# An Antibody Fv Against ClpX: What Does the Surface Ask For?

Target, the ATP-dependent Clp protease ATP-binding subunit ClpX from Bacteroidota (possibly a single domain of it): MPVLTYLHPLDRKALRTILTEPKNALVKQYHKLFDLDGVKLKIEDEVLDYIVDTSIEYKLGARGLRSICEAIMVDAMYETPSQAKKSLVIKLDYAKKKIDKFTGILAASA

Starting binder, an antibody Fv with a heavy and a light chain: VH: QVQLVQSGAEVKKPGASVKVSCKASGYNLTDYLMHWVRQAPGQGLEWMGETFDGDSDITYNEKFKGKATMTRDTSTSTAYMELSSLRSEDTAVYYCTIEENPYSPDDYWGQGTLVTVSS VL: DIVMTQTPLSLSVTPGQPASISCRSSQSLITRRGDNMLEWYLQKPGQSPKLLIYKASNRISGVPDRFSGSGSGTDFTLKISRVEAEDVGVYYCFQDYRKPGTFGQGTKLEIK

Predicted structure:
């Protein structure tokens, strides 16, 4: 298990950094996409933490961050831009609902 | 029902500062996009800026950068706009405005705060 | 900055007759999804402004159906099919799709 001891313990901090900090970070990409629709996006810190924790729990690593974000954001992009509002807040209860559906599919596939 | 109640009229001398408050009843301001708009006597509406996500996402109209400072106090559901180094040209009615519900197009405006700058 | 140009700046209308207000933006207000991010406000005498129309053509709840918005891209129109006394005030077009937000100059509607 030496590879798992060295690579698997990508700590929570490293995954959180990957999610938000690089120039092509997923969070930055979604802010830009919503801005093209005239919508200011806020993702609560608790949601970002939940995304990271889900990737760790299901052993998906950094690659899993995109799939988990898509479980939330694809629906948000279709549901929200058709409305009058010029802003959107992704709250934890919404994110959990979408992510739990995604992880339920993963568990059923196993 | 949302109600935005602004602080009362102010008379100030040139060079002074003023802090206009905008209190939202019944809602958490951090989830709403708030705009500040001014209207000089007999003139049109002018967008001053907006706040979103508390104090972490603020956009000023460049014309008012350095003049206006927008803040929020989420514990009291109150937004503030401070105007510094007042001049007679800053005489105007100042409005705050928000959307009530992320899924509703309704808007809410404060009643306006007249700031008069005279020597 | 996106310049919003309203015409006319003043309009005097006989009760029951139509009125039309034009707003032109210096840049397109169409989003990627095809929404026109243009709003119309009415400020009645002595009152705060109120939103009438959002996304160029959608009436806010409670706005009479004699008000209609149309247009796309850079050219927008607000029409009142039959002007009533309660319609008196100043009409503004507004955008904040591109910052800074900008209003048109306003169109004052009066009854003849």
């Amino acid at each position: 298990m030496p590879v798992l001891t060295y690579l698997h313990p990508l700590d929570r901090k490293a995954l959180r950094t990957i999610l938000t900090e690089p120039k092509n970070a997923l969070v930055k990409q979604y802010h830009k996409l919503f801005d093209l629709d005239g919508v200011k996006l806020k993702i609560e810190d608790e949601v970002l933490d939940y995304i990271v924790d889900t990737s760790i729990e299901y052993k998906l690593g950094a690659r899993g961050l995109r799939s988990i974000c898509e479980a939330i954001m694809v629906d948000a992009m279709y549901e929200t831009p058709s409305q009058a509002k010029k802003s959107l807040v992704i709250k934890l209860d919404y994110a959990k609902k979408k992510i739990d559906k995604f992880t339920g599919i993963l568990a059923a596939s196993a | 029902q949302v109600q935005l109640v602004q602080s009362g009229a102010e008379v100030k001398k040139p060079g002074a500062s003023v802090k206009v408050s905008c209190k939202a009843s019944g809602y958490n301001l951090t989830d709403y996009l708030m705009h500040w708009v001014r209207q000089a006597p007999g003139q049109g509406l002018e967008w001053m800026g907006e706040t979103f996500d508390g104090d972490s996402d603020i956009t000023y109209n460049e014309k008012f950068k350095g003049k206006a400072t927008m803040t929020r106090d989420t514990s009291t559901s109150t937004a503030y706009m401070e105007l510094s180094s007042l001049r007679s040209e800053d005489t105007a009615v100042y409005y705050c405005t928000i959307e009530e519900n992320p899924y509703s197009p309704d808007d809410y405006w404060g009643q306006g705060t007249l700031v008069t700058v005279s020597s | 900055d996106i310049v919003m140009t309203q015409t006319p700046l003043s309009l005097s209308v006989t009760p029951g007759q139509p009125a039309s207000i034009s707003c032109r933006s210096s840049q397109s207000l169409i989003t990627r999804r095809g929404d026109n991010m243009l709003e119309w406000y009415l400020q009645k005498p002595g009152q705060s402004p109120k939103l009438l129309i959002y996304k160029a053509s959608n009436r806010i709840s409670g706005v009479p159906d004699r008000f209609s918005g149309s247009g796309s891209g850079t050219d927008f129109t607000l029409k009142i099919s039959r002007v009533e006394a309660e319609d008196v005030g100043v009409y503004y077009c507004f955008q904040d799709y591109r910052k800074p937000g900008t209003f048109g100059q306003g169109t004052k509607l009066e009854i003849k």

ClpX is an unfoldase that feeds proteins to the ClpP protease. Nothing here is measured: a model predicts each structure, and each effect comes from comparing how it rates the interfaces. Residues are numbered sequentially along each chain.

What does the binder face? The target site combines strands (Lys40 to Lys42, Ser87 to Val89), a helix end at Leu36 and Asp37, a helical stretch from Met77 to Ser82, and a loop from Gln83 to Lys86. It is rich in lysine, with one acidic patch at Asp37 and another at Glu44.

The starting heavy chain meets the lysines with acids: Glu50 and Asp57 pair with target Lys40, Asp53 with Lys42, Asp31 with Lys42 and Lys91, and Glu99 with Lys85. In the light chain, Arg32 and Arg33 pair with target Asp37, while Glu39 and Asp96 pair with Lys86. This design is the first reference; each round's mutations are made on the reference of the moment.

## 1. Heavy-chain E50S

What happens when an acid in CDR-H2 becomes a small, neutral serine? The mutant is predicted to bind worse, so the reference stays. Heavy-chain Glu50 lies against target Lys40 and forms a salt bridge with it; Ser50 has no steady contact with the target. The likely reason is charge: serine cannot replace the acid's attraction to lysine.

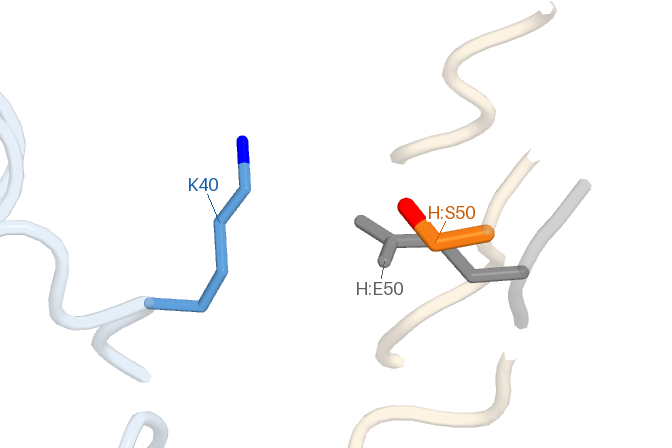
Heavy-chain E50S near target Lys40, with the old side chain in gray, the new one in orange and the target in blue. Each close-up shows one of several predicted models, with close polar atoms joined by dashes; some don't hold up in repeat predictions, and the text doesn't count them.

## 2. Heavy-chain D31F with light-chain R32K, Y54I and F94I

Can four positions change at once, one in CDR-H1 and three in the light chain? A large predicted loss follows, and the reference is kept. Before the change, heavy-chain Asp31 pairs with target Lys42 and Lys91, light-chain Arg32 pairs with Asp37, Tyr54 rests on Ala84, and Phe94 has only a slight contact with Lys86. The mutant's pose is too uncertain to read new contacts from. Losing the acid at position 31 may contribute, but the four mutations cannot be separated.

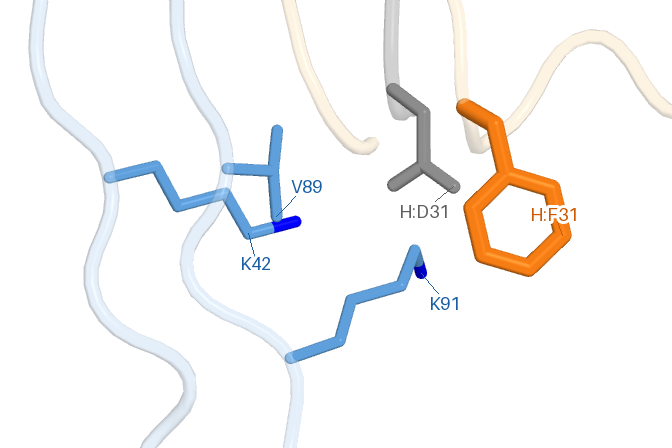
Heavy-chain D31F, laid onto the earlier design's pose, near target Lys42, Val89 and Lys91.

## 3. Heavy-chain P105G

What does a rigid proline in CDR-H3 contribute, compared with glycine? The predicted effect of the mutation is positive, and G105 enters the reference. Heavy-chain Pro105 sits against target Ala84, and Gly105 only grazes it. Elsewhere, light-chain Met37 gains contact with Lys86. The gain therefore doesn't come from a better contact at position 105; glycine's small size and flexibility may let the surroundings settle, though that is only an inference.

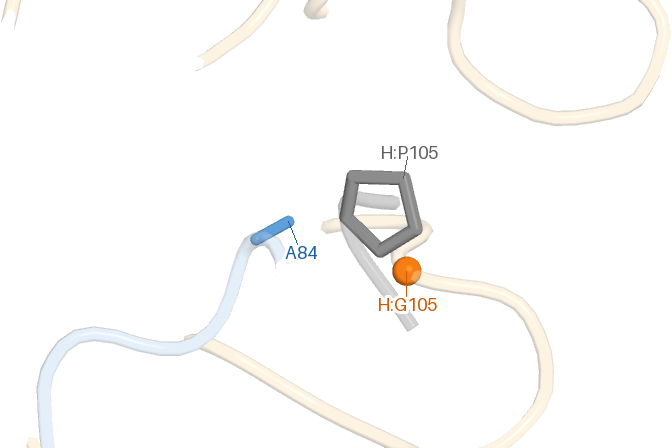
Heavy-chain P105G near target Ala84.

## 4. Light-chain T31I

Would a greasier side chain help at the start of this CDR-L1 contact? Here the mutation is expected to reduce affinity, and the reference is unchanged. Light-chain Thr31 touches target Asp37, and so does Ile31. The differences lie nearby: Arg32 loses its contact with Leu36, Arg33 its hydrogen bond to the backbone of Met77, and heavy-chain Glu50 its packing against Lys40. Why they shift isn't clear from the contacts at position 31 itself.

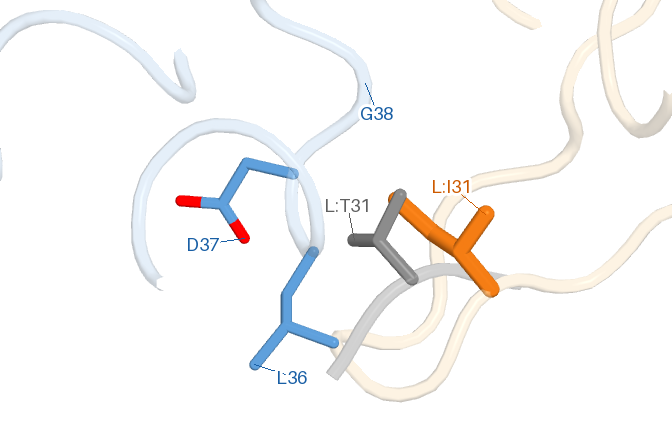
Light-chain T31I near target Leu36, Asp37 and Gly38.

## 5. Heavy-chain D53Y with light-chain D35Y and I60M

Can tyrosine do the work of aspartate in two different loops, with a small change in CDR-L2 alongside? The trio is predicted to improve binding, and all three mutations join the reference. In CDR-H2, heavy-chain Asp53 has a salt bridge with target Lys42; Tyr53 gives that up, but it covers Lys42, Glu44 and Val89 and hydrogen-bonds to Glu44. In CDR-L1, light-chain Asp35 hardly meets Pro81, whereas Tyr35 lies on Asp37 and Pro81 and hydrogen-bonds to the backbone of Asp37. Position 60 keeps its faint contact with Ala84. The broad aromatic rings plausibly help, but the credit is shared.

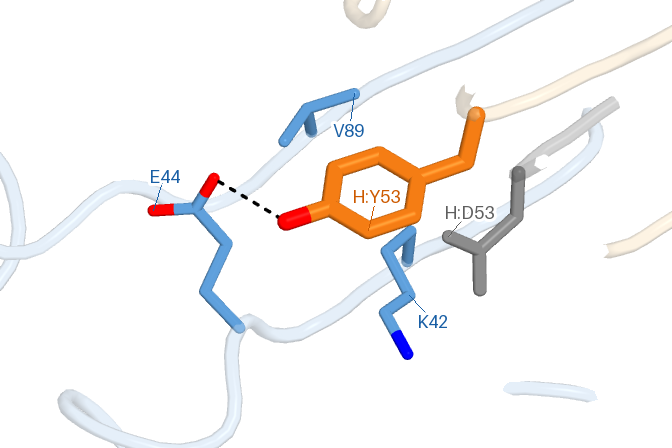
Heavy-chain D53Y near target Lys42, Glu44 and Val89.

## 6. Heavy-chain Y32H with light-chain T31I, R33F and M60I

What if isoleucine returns at light-chain position 31, this time with a phenylalanine two residues along? This set brings a predicted gain, and the reference takes on all four mutations. Light-chain Arg33 has a salt bridge with target Asp37; Phe33 drops it and lies against Tyr78 and Pro81. Ile31 reaches both Asp37 and Pro81, and Arg32 now packs against Asp37 and hydrogen-bonds to the backbone of Met77. Heavy-chain position 32 has no steady contact before or after, and light-chain position 60 loses a faint one. An aromatic ring suits the tyrosine and proline here, though no single mutation is isolated.

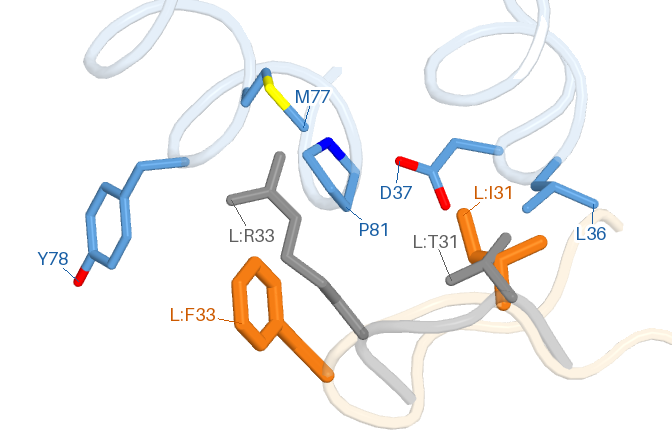
Light-chain R33F and T31I near target Leu36, Asp37, Met77, Tyr78 and Pro81, with the old binder laid onto the new pose.

## 7. Heavy-chain P102E

Target Lys85 is close to this CDR-H3 proline, so what would an acid do there? The predicted effect is essentially nil, and the reference stands. Heavy-chain Pro102 rests on Lys85, while Glu102 only brushes it and forms no salt bridge. Opposite charges close by are evidently no guarantee of a pairing in the model.

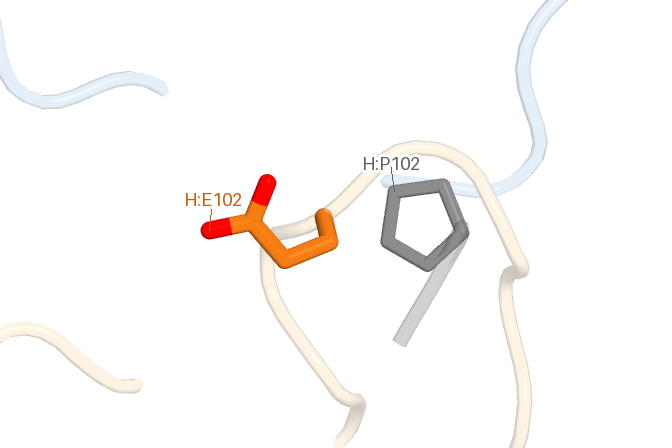
Heavy-chain P102E, with the old binder laid onto the new pose and no target residue close enough to be drawn.

## 8. Light-chain I31T

With phenylalanine at light-chain position 33, does position 31 still need its isoleucine? Returning to threonine is predicted to impair binding, so Ile31 remains in the reference. Ile31 touches target Asp37 and Pro81; Thr31 keeps only Asp37. Arg32 also loses its packing on Asp37 and its hydrogen bond to the Met77 backbone, despite new contacts from Phe33, Met37 and Tyr97. Isoleucine's larger nonpolar surface probably suits Pro81. In round 4, with Arg33 and Asp35 alongside, the preference ran the other way, so it depends on the neighbors.

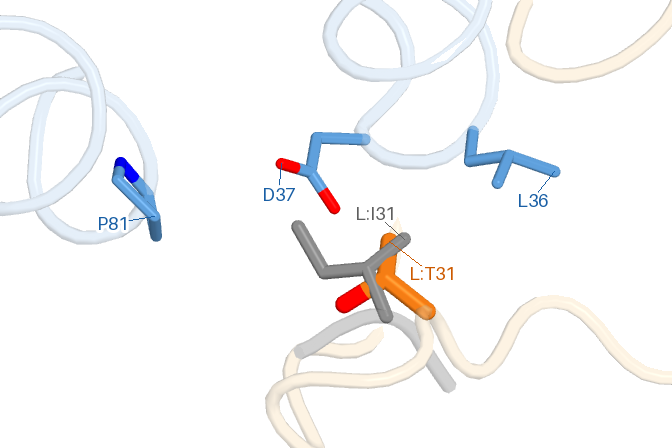
Light-chain I31T near target Leu36, Asp37 and Pro81.

## 9. Heavy-chain F52L and P102T with light-chain Y35Q

Do two aromatic side chains matter as rings, or will other shapes serve? The triple mutant is predicted to bind worse, and the reference is retained. Heavy-chain Phe52 spans target Lys40, Leu41, Lys42, Ser87 and Val89; Leu52 no longer reaches Leu41 or Lys42. Light-chain Tyr35 covers Pro81 and Ser82, but Gln35 keeps only Ser82. Thr102 hardly touches Lys85. Less aromatic surface is a reasonable explanation, with the blame undivided.

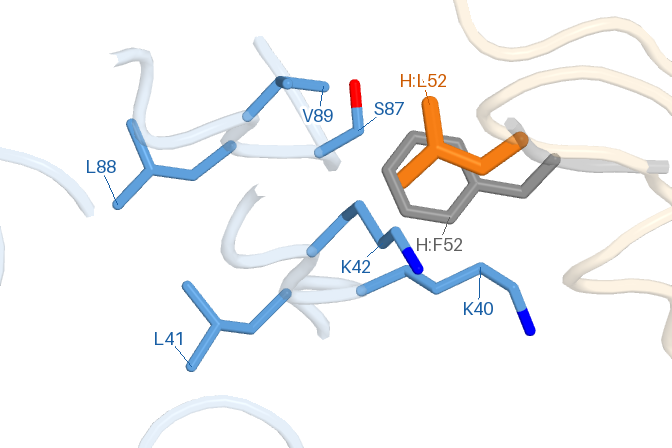
Heavy-chain F52L near target Lys40, Leu41, Lys42, Ser87, Leu88 and Val89.

## 10. Heavy-chain T30N, E100D and P102E

How sensitive are the heavy-chain positions at the edge of the contact? The model sees practically no change, and the reference is not replaced. Position 30 has no steady contact with either side chain. Asp100 gains a faint touch on target Lys85, where Glu100 has none, and Glu102 again makes less of Lys85 than Pro102 does. Small contacts lost by Phe52 and Asp57 evidently don't move the overall prediction.

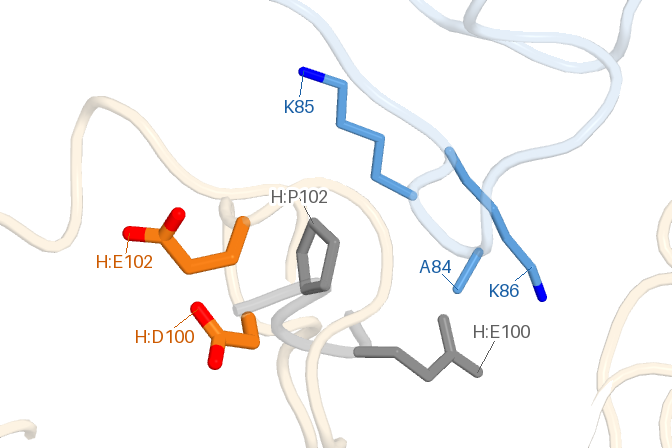
Heavy-chain P102E and E100D near target Ala84, Lys85 and Lys86.

## 11. Light-chain Y54I

Can isoleucine stand in for a framework tyrosine beside the target's loop? The substitution carries a predicted loss, and Tyr54 stays in the reference. Both light-chain Tyr54 and Ile54 lie against target Gln83 and Ala84, so the listed contacts don't explain the result. The smaller, non-aromatic side chain may simply cover less surface.

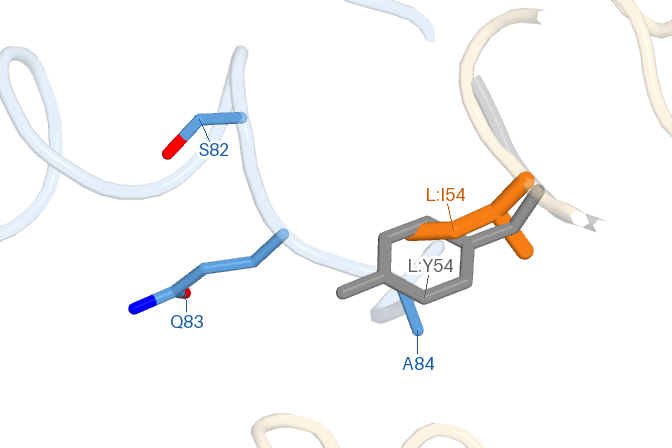
Light-chain Y54I near target Ser82, Gln83 and Ala84.

## 12. Heavy-chain D31F with light-chain R32G, F33Y and M37I

Heavy-chain Asp31 has target Lys91 on one side and Glu44 on the other; is it better replaced, with three CDR-L1 residues changing too? Binding is predicted to be far worse, and the reference holds. Phe31 still touches Val89 and Lys91, but the salt bridge to Lys91 is gone. Light-chain Gly32 loses Arg32's salt bridge with Asp37, Tyr33 no longer reaches Tyr78, and Ile37 loses Gly38. Two lost charge pairs are a likely part of the cause, though the mutations remain entangled.

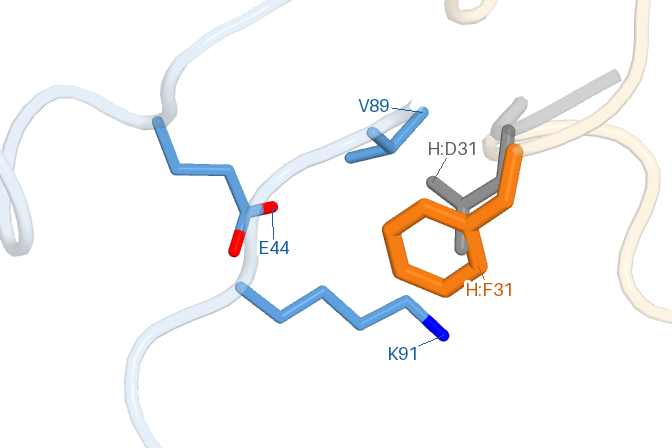
Heavy-chain D31F near target Glu44, Val89 and Lys91.

## 13. Heavy-chain Y53D, E99D and G105P with light-chain I31T

What if three positions return to their starting residues while a CDR-H3 acid gets shorter? The predicted effect is strongly negative, and none of the four is adopted. Heavy-chain Asp53 regains its salt bridge with target Lys42 but loses Tyr53's contacts with Glu44 and Val89. Asp99 keeps a hydrogen bond to the Lys86 backbone but loses those to Ser87, perhaps because it is shorter. Position 105 has no steady contact either way, and Thr31 loses Pro81. Only I31T has been tested alone on this reference, in round 8, where the loss is smaller.

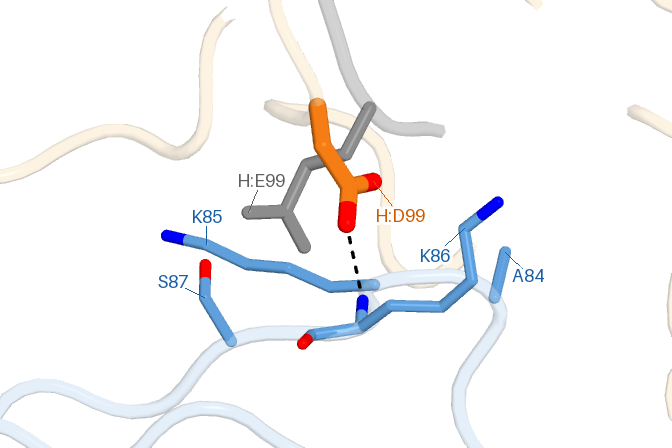
Heavy-chain E99D near target Ala84, Lys85, Lys86 and Ser87.

## 14. Heavy-chain F52Y and Y53F with light-chain D96Y

Does it matter which of two neighboring CDR-H2 aromatics carries the hydroxyl, and can a third replace an acid in CDR-L3? Together these mutations are predicted to impair binding severely, so the reference persists. Heavy-chain Tyr52 gains hydrogen bonds to the backbones of target Lys40 and Leu88, yet Phe53 loses all steady contact, including the hydrogen bond to Glu44. Light-chain Tyr96 still touches Lys86 but cannot form Asp96's salt bridge. Lost polar and charged partners probably outweigh the new bonds.

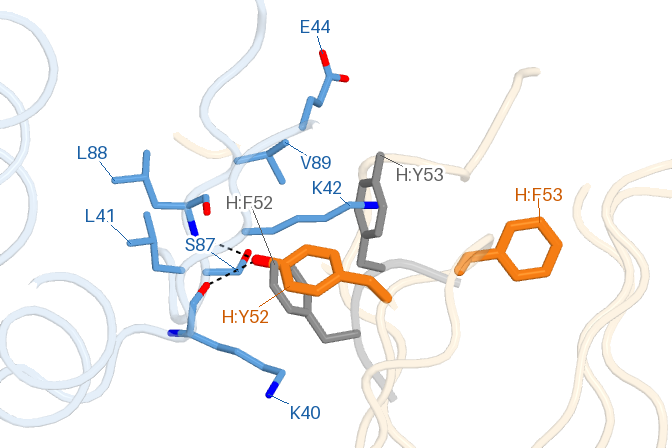
Heavy-chain F52Y and Y53F near target Lys40, Leu41, Lys42, Glu44, Ser87, Leu88 and Val89.

## 15. Heavy-chain E100D

Taken alone, does shortening this CDR-H3 acid matter? Predicted binding stays about the same, and so does the reference. Neither heavy-chain Glu100 nor Asp100 has a steady contact with the target, which fits the flat result.

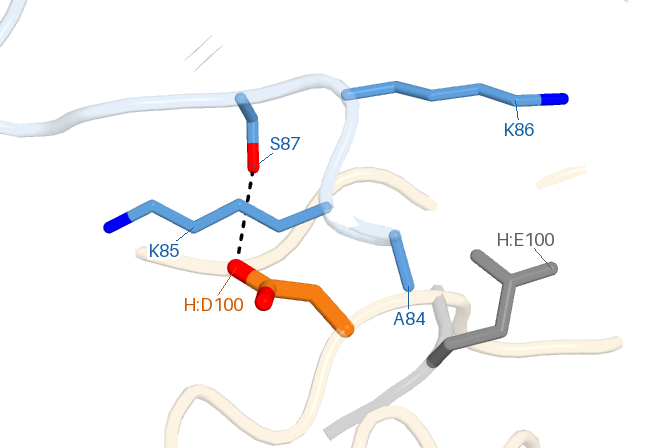
Heavy-chain E100D near target Ala84, Lys85, Lys86 and Ser87.

## 16. Light-chain Y35D

Aspartate is the starting residue at this CDR-L1 position; can it return now that the neighbors have changed? A large loss in affinity is predicted, and Tyr35 is kept. Light-chain Tyr35 lies across target Pro81 and Ser82, while Asp35 just grazes Pro81. Ile31 also loses Pro81, and Arg32 its hydrogen bond to the Met77 backbone. A small charged side chain offers proline little of the surface that an aromatic ring does.

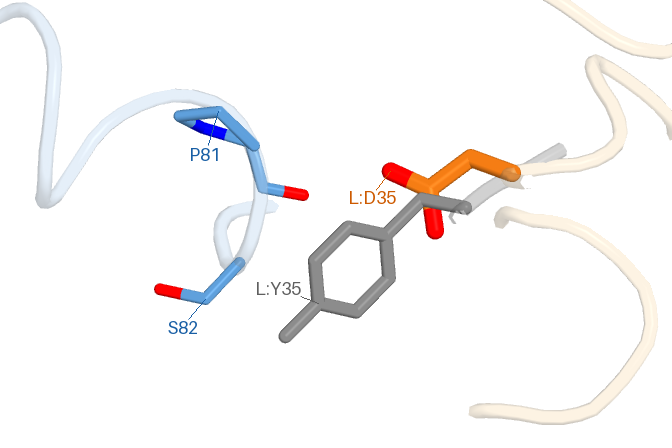
Light-chain Y35D near target Pro81 and Ser82.

## Where does this leave the design?

The best design is the reference from round 6, with a large predicted gain over the start. It carries heavy-chain Y32H, D53Y and P105G, and light-chain T31I, R33F and D35Y.

Best design: VH: QVQLVQSGAEVKKPGASVKVSCKASGYNLTDHLMHWVRQAPGQGLEWMGETFYGDSDITYNEKFKGKATMTRDTSTSTAYMELSSLRSEDTAVYYCTIEENPYSGDDYWGQGTLVTVSS VL: DIVMTQTPLSLSVTPGQPASISCRSSQSLIIRFGYNMLEWYLQKPGQSPKLLIYKASNRISGVPDRFSGSGSGTDFTLKISRVEAEDVGVYYCFQDYRKPGTFGQGTKLEIK

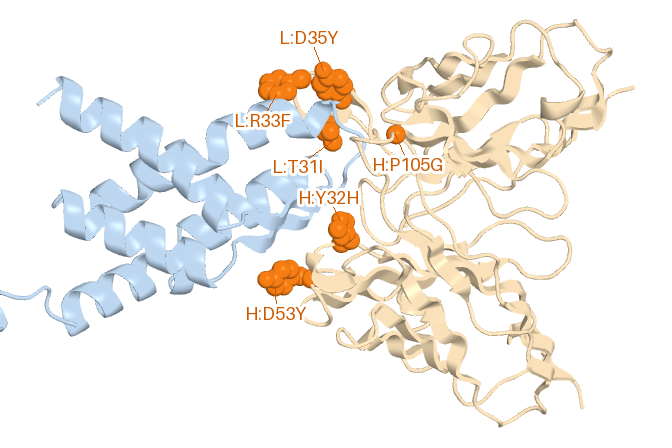
The whole final complex, with the target in pale blue, the binder in pale orange and the side chains that differ from the start as orange spheres.

## What does this target want from a binder?

The predictions favor acids facing the lysines. Heavy-chain Glu50 is the clearest case, since its loss is tested alone. Heavy-chain Asp31 and Glu99 and light-chain Asp96 look valuable too, but only from combined mutations. Light-chain Arg32, opposite target Asp37, belongs with them on the same terms. Charge alone is not enough: an acid at heavy-chain position 102 changes nothing.

They also favor broad side chains over the surface between the charges. Light-chain Tyr35 has the strongest support, because aspartate alone is much worse there. Tyr54 is preferred to isoleucine. Heavy-chain Phe52 and Tyr53 and light-chain Phe33 fit the pattern, though only in combinations. Light-chain Ile31 helps in the final setting, not in the original one.

What is best avoided? Small or neutral replacements for the paired acids, and small or charged ones beneath target Pro81. Glycine is favored over proline at heavy-chain position 105, while positions 30 and 100 appear tolerant of the changes tried. Whether any of these designs really binds remains to be tested.